# Design review: a minibinder against a phage tail fiber assembly protein

The binder covered a surface of the phage tail fiber assembly protein made largely of loops, with a proline-containing stretch, two tryptophans and two arginines among its landmarks. The 90-residue starting design laid its first helix across this surface, with further contacts from its loops and strands.

Target sequence: MKAYQHIKNFKLTSTPPDNDFTRNAPPGTLFLVSEDGQEWYESQQLFSPDTAKIMYDADGVIWGVVNKPVSQRGDIYAVSMLWPVDMSVVEMDVDLCPDNCRGDGKWCYIDNCIKEIPVDYIGIAESKKSQLLAEAENIIQLLKRAVRLGMATDKERTRLEAWERYSVLVSRVDTAKPEWPQKPE

Starting binder: MKVRVLAEGEDYEFIIEPEEGQEVSDLGFEIVKAQIATRLHEKKKELKLKEMEWSLEGQRLSLSIYNFSKEDAERALEIIEEVLEEYENN

A model of the two together, with the target as the first chain:
Amino acid sequence: MKAYQHIKNFKLTSTPPDNDFTRNAPPGTLFLVSEDGQEWYESQQLFSPDTAKIMYDADGVIWGVVNKPVSQRGDIYAVSMLWPVDMSVVEMDVDLCPDNCRGDGKWCYIDNCIKEIPVDYIGIAESKKSQLLAEAENIIQLLKRAVRLGMATDKERTRLEAWERYSVLVSRVDTAKPEWPQKPE
Amino acid sequence: MKVRVLAEGEDYEFIIEPEEGQEVSDLGFEIVKAQIATRLHEKKKELKLKEMEWSLEGQRLSLSIYNFSKEDAERALEIIEEVLEEYENN
């Protein structure tokens, strides 16, 4: 019976262990070594072809999941689809990995279990608000430059006013109950 | 290699393929994937990156990123293009 693998904290290295993969790698190949000294390419063969593979960061957040057979890899749950830079890799029975588990920031690996991270709706709205304001600012500054230099068309002047109005509306969004204005064209 | 982008709302797929008439080995795709993934990971806070979903079918290496702004997708595309250019110069 093969033991299930849990290999922790792979890091980039310029001095990988000497093995068949590292000796024969073409120029430009990057290498990872785990905290217990295992090289990533060689360690892949330790994983079962039939288990789910989970890649998670130092905070336990899951960044990658192989919970479906990979057709280009012979229909196995191929761990080679993962690149665990600054991350750990663990395998488990497929039945223990929720079907909807993804590396989308909504799942964590803790205490040998996969758990859903509670949704921070206010934090999500705050991040979206910041993103929309930054996008608007970039557009507004370009259009303002065109106006200042006397290069703006009538359409660009109209567009500038629309984006400025949009930016003001976004700035007023209540992140506890967000209602997002529609972006200008 | 070349990259093209498919966008559906805030969901993006970056499709990496060899130039017409060329083929890339499985190892070549792995090298390119590792380089792209490493560089995007270095920029994860700037890109607000939480997910990099990879698939490989035939001669198509795909990276899917969900809930990505157009600005962040353009930055990611620039990074991918830089990696591909560097790979071709080896």

The structures were computed rather than measured, so every effect on binding described here is a prediction. Each variant was compared with the working design, meaning the best one up to that point.

## 1. E51K

E51K, in a binder loop, was predicted to be damaging and was dropped. Glu51 had formed a salt bridge with target Arg102, although it lay near the like-charged target Asp104. Lysine lost that bridge and rested against target Asp104 and Gly105, apparently a poor exchange.

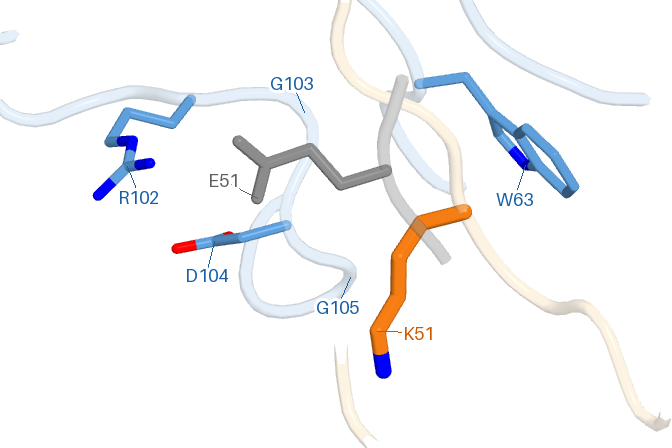
E51K is shown near target Arg102, Asp104 and Gly105, with the old side chain gray, the new one orange and target residues blue. Each close-up shows one of several predicted models, with close polar atoms joined by dashes; a bond that most other predictions lack is treated as absent in the text.

## 2. D26F

The prediction for D26F, in the first helix, was also damaging, so Asp26 stayed. Both side chains only grazed target Arg73. Phenylalanine probably gave up a favorable charge without finding a surface on which to bury its ring.

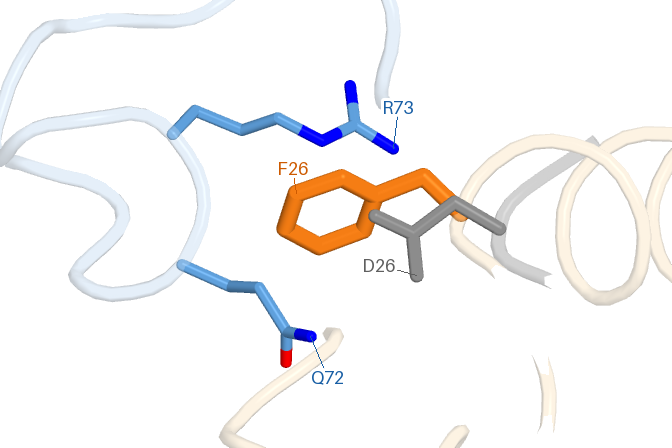
D26F is shown beside target Gln72 and Arg73.

## 3. A34W

A34W, further along the helix, was predicted to be severely damaging and was discarded. Like alanine, the tryptophan contacted target Trp83, but binder Ala37 lost its own contact there, and binder Lys33 lost a hydrogen bond to the backbone of target Ser80. The large ring likely kept the helix from seating closely.

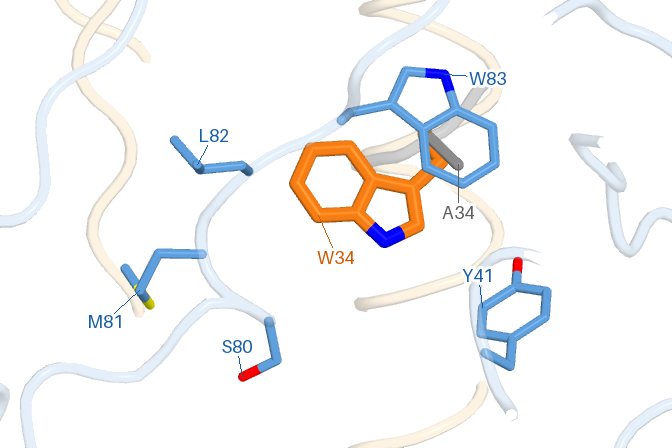
A34W appears with target Ser80, Met81, Leu82 and Trp83.

## 4. L27M

Predicted to be advantageous, L27M entered the working design. Early in the helix, Leu27 had lain against target Pro26, while methionine reached target Phe21 as well. Its longer, flexible side chain seemed to suit this nonpolar patch. Nearby, binder Glu30 traded its salt bridge with target Arg73 for packing and a hydrogen bond with target Tyr41.

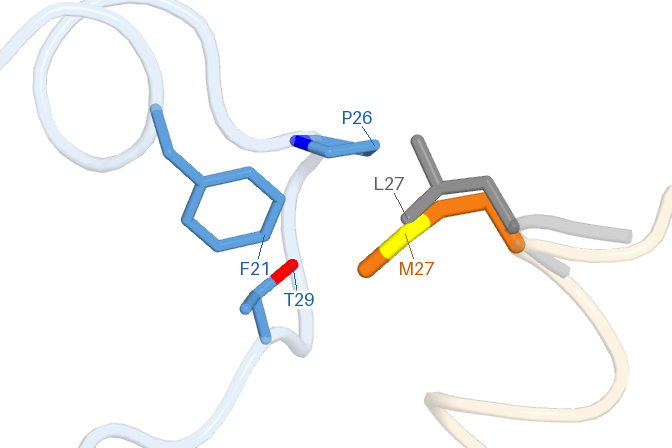
L27M is drawn with target Phe21, Pro26 and Thr29.

## 5. T38A

T38A was severely damaging in the prediction and was not kept. From the helix, Thr38 had both touched target Leu30 and hydrogen-bonded to target Trp83. Alanine lacks the hydroxyl needed for that bond, a plausible cause, but the variant could not be placed reliably on the target, so its contacts were unknown.

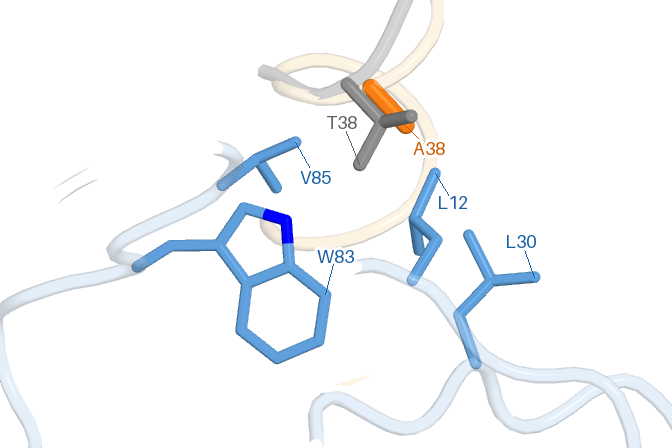
T38A is shown with target Leu12, Leu30, Trp83 and Val85.

## 6. I31T

Another helix mutation, I31T, was predicted to be strongly damaging and was set aside. Ile31 had nestled against target Pro26 and Gly28, whereas threonine merely brushed Gly28 and Thr29. The smaller, more polar residue probably left this loop poorly covered, and a new hydrogen bond from the backbone of binder Ala34 to target Trp83 did not compensate.

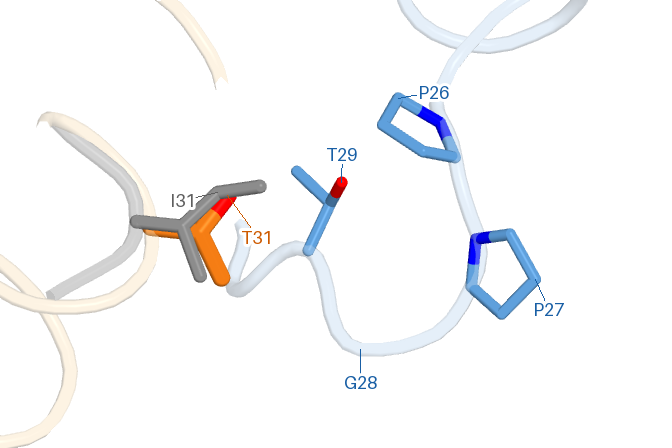
I31T appears beside the target loop from Pro26 to Thr29.

## 7. A34G

With A34G the predicted effect was damaging, and alanine remained. Glycine kept only marginal contact with target Leu30 and Trp83, and its flexibility may also have weakened the helix. Together with A34W, this suggested a space well matched to a methyl group.

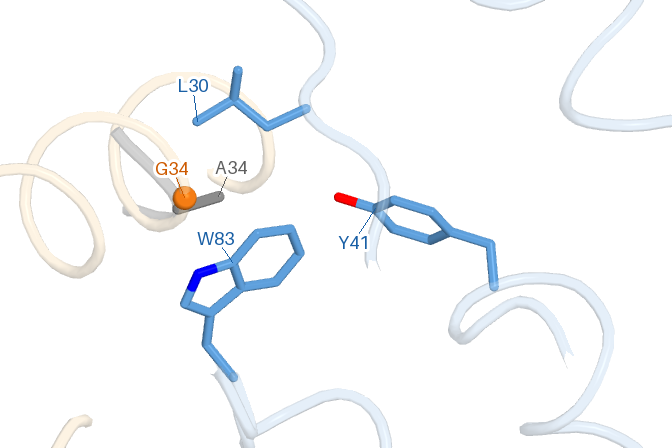
A34G is drawn with target Leu30, Tyr41 and Trp83.

## 8. E57K

E57K, in the third strand, was predicted to be tolerated, but brought no clear gain and was not adopted. Glu57 had only skimmed target Gln72, and lysine made no lasting contact, which may explain why reversing the charge mattered so little.

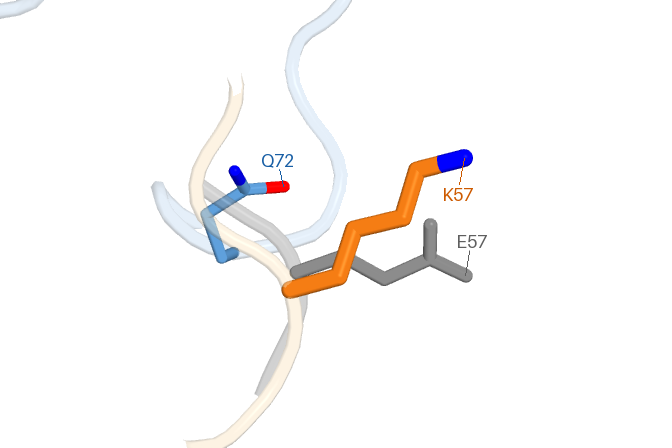
E57K is shown with target Gln72.

## 9. S55E

In the same strand, S55E was predicted to be neutral, leaving the working design unchanged. Serine had been just within reach of target Met81, and glutamate found no stable partner. The position appeared peripheral to the interface.

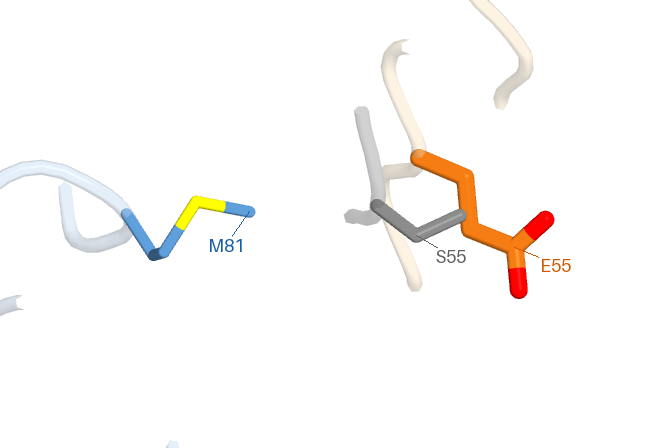
S55E appears with target Met81.

## 10. H41Y

H41Y was predicted to be advantageous and was carried forward with L27M. Late in the first helix, His41 had contacted target Val85 and Asp86, hydrogen-bonding to the latter. Tyrosine gave up the bond but kept both contacts and added target Trp63 and Met87. The broader packing of its ring likely outweighed the lost polar interaction.

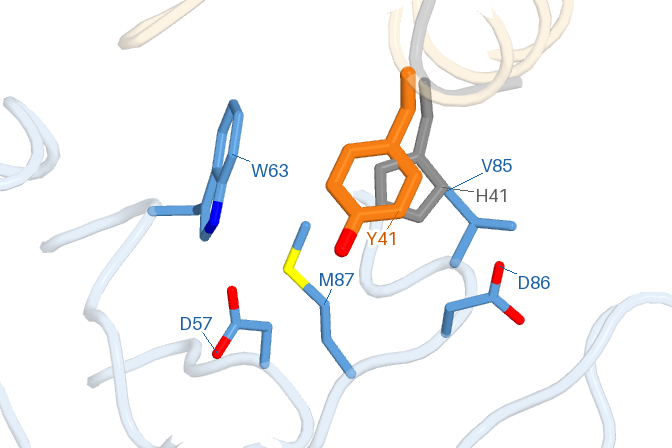
H41Y is drawn among target Trp63, Val85, Asp86 and Met87.

## 11. W54F

Modeling rated W54F, in the third strand, as tolerated, and it was not taken up. Trp54 had made only glancing contact with target Met81, and phenylalanine made none that persisted, so the smaller ring seemingly had little to lose.

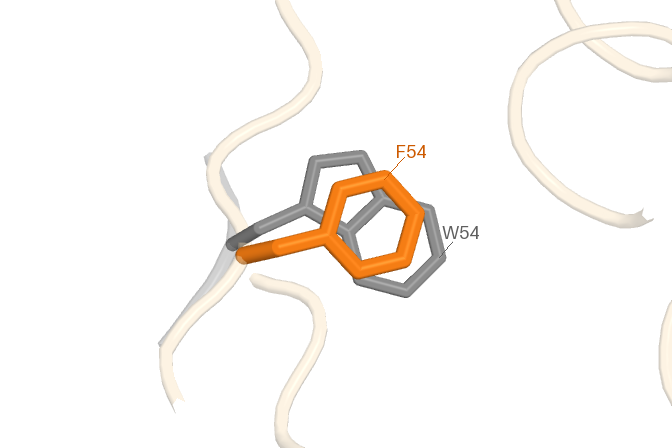
W54F is shown with no target residue close enough to be drawn.

## 12. E51G

The loop mutation E51G was predicted to be advantageous and joined L27M+H41Y in the working design. Glycine lost the salt bridge to target Arg102 and the contact with Asp104, and only lightly touched target Trp63 and Gly103. Binder Glu53 also lost its bridge to Arg102, but binder Asp11 gained one, and binder Asp26 paired with target Arg73.

Removing the side chain may have eased crowding or let the loop settle while another acid served Arg102. Charge relief alone seemed an incomplete explanation, since lysine had also removed the negative charge and fared worse.

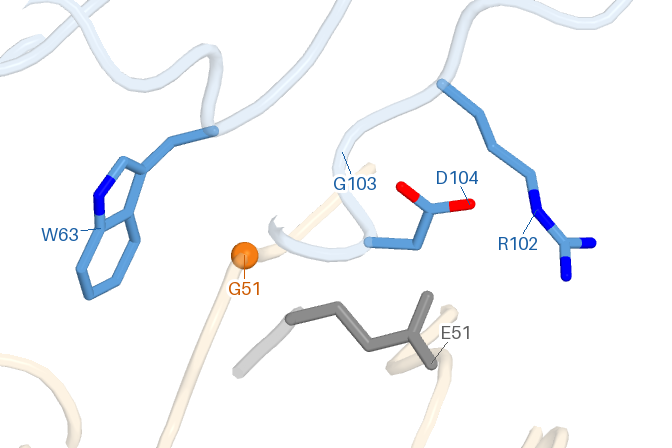
E51G appears with target Trp63, Arg102, Gly103 and Asp104.

## 13. I80V

I80V, in the second helix, was predicted to be neutral and was not retained. Neither isoleucine nor valine engaged the target consistently, so trimming one carbon had no evident effect on the interface.

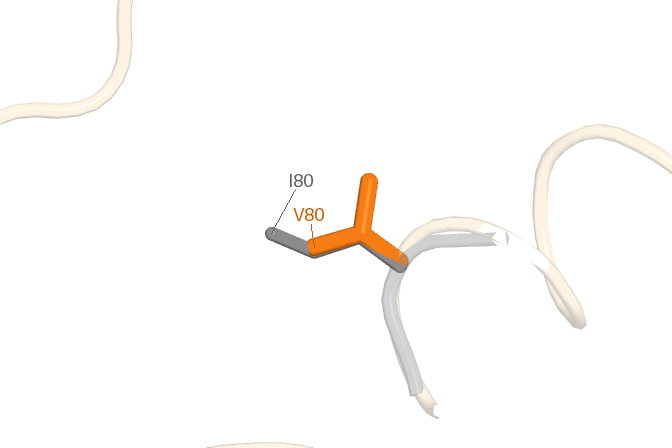
I80V is shown without target residues, none being near enough to draw.

## 14. G51Y

G51Y was predicted to be damaging, so glycine stayed. Tyrosine replaced glycine's faint contacts with packing against target Gly103 and Asp104. However, the salt bridge to target Arg102 passed from binder Asp11 back to Glu53, and binder Ala34 lost contact with target Leu30. Bulk here appeared to undo part of the arrangement that glycine allowed.

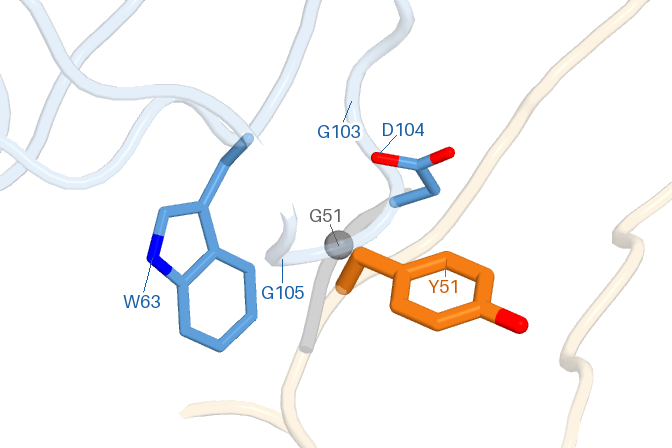
G51Y is drawn with target Trp63, Gly103, Asp104 and Gly105.

## 15. M52F

At the neighboring loop position, M52F was predicted to be tolerated and was not adopted. Both residues lay against target Trp63 and shared a backbone-to-backbone hydrogen bond with it. Phenylalanine also reached target Met55, and the contacts did not explain why this brought no gain.

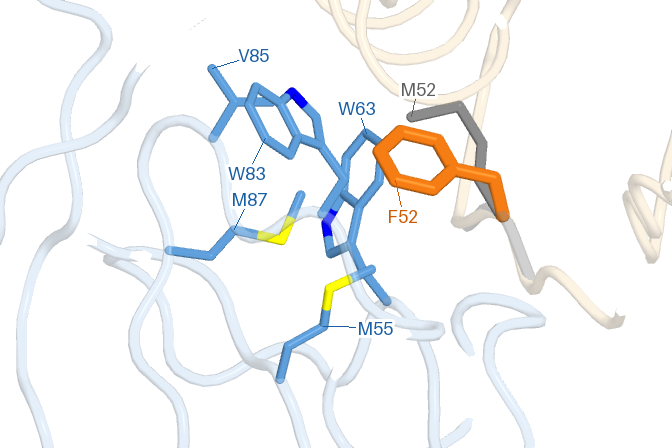
M52F appears with target Met55, Trp63, Trp83, Val85 and Met87.

## The resulting design

The best design overall carried L27M+H41Y+E51G. It was predicted to be far better than the start, and its interface was modeled with confidence.

Final binder: MKVRVLAEGEDYEFIIEPEEGQEVSDMGFEIVKAQIATRLYEKKKELKLKGMEWSLEGQRLSLSIYNFSKEDAERALEIIEEVLEEYENN

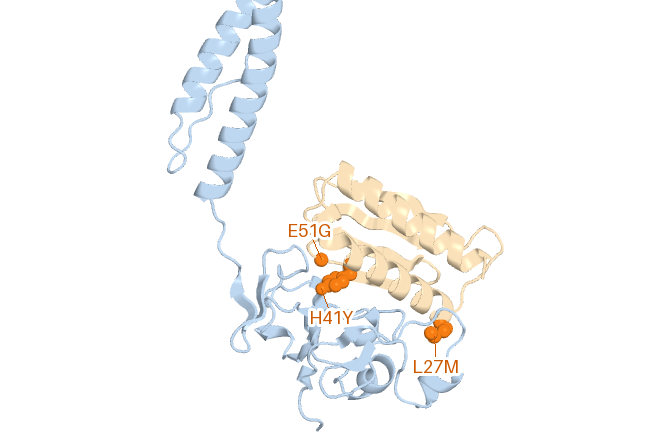
The final complex shows the target in pale blue and the binder in pale orange, with side chains that differ from the start as orange spheres.

## What this target wants from a binder

The predictions favored a closely seated first helix with nonpolar packing toward both ends. Binder position 27 did best with a long, flexible side chain reaching target Phe21 and Pro26, and position 31 with a substantial hydrophobic one against target Pro26 and Gly28. In the middle, binder Ala34 and Thr38 fitted against target Leu30 and Trp83, the first offering a small methyl group and the second a hydrogen bond as well as packing. At binder position 41, a tyrosine spanning target Trp63 and Val85 through Met87 was preferred to histidine.

Beyond the helix, the models favored glycine at binder position 51, while position 52 kept its backbone bond to target Trp63 with either hydrophobic residue tried. In the best design, binder Asp11 and Asp26 met target Arg102 and Arg73, respectively. Binder positions 54, 55, 57 and 80 each accepted the one substitution tested, without benefit.

The predictions argued against a bulky residue or glycine at binder position 34, a small polar residue at 31, loss of the threonine at 38, an aromatic ring in place of the acid at 26, and lysine or tyrosine at 51.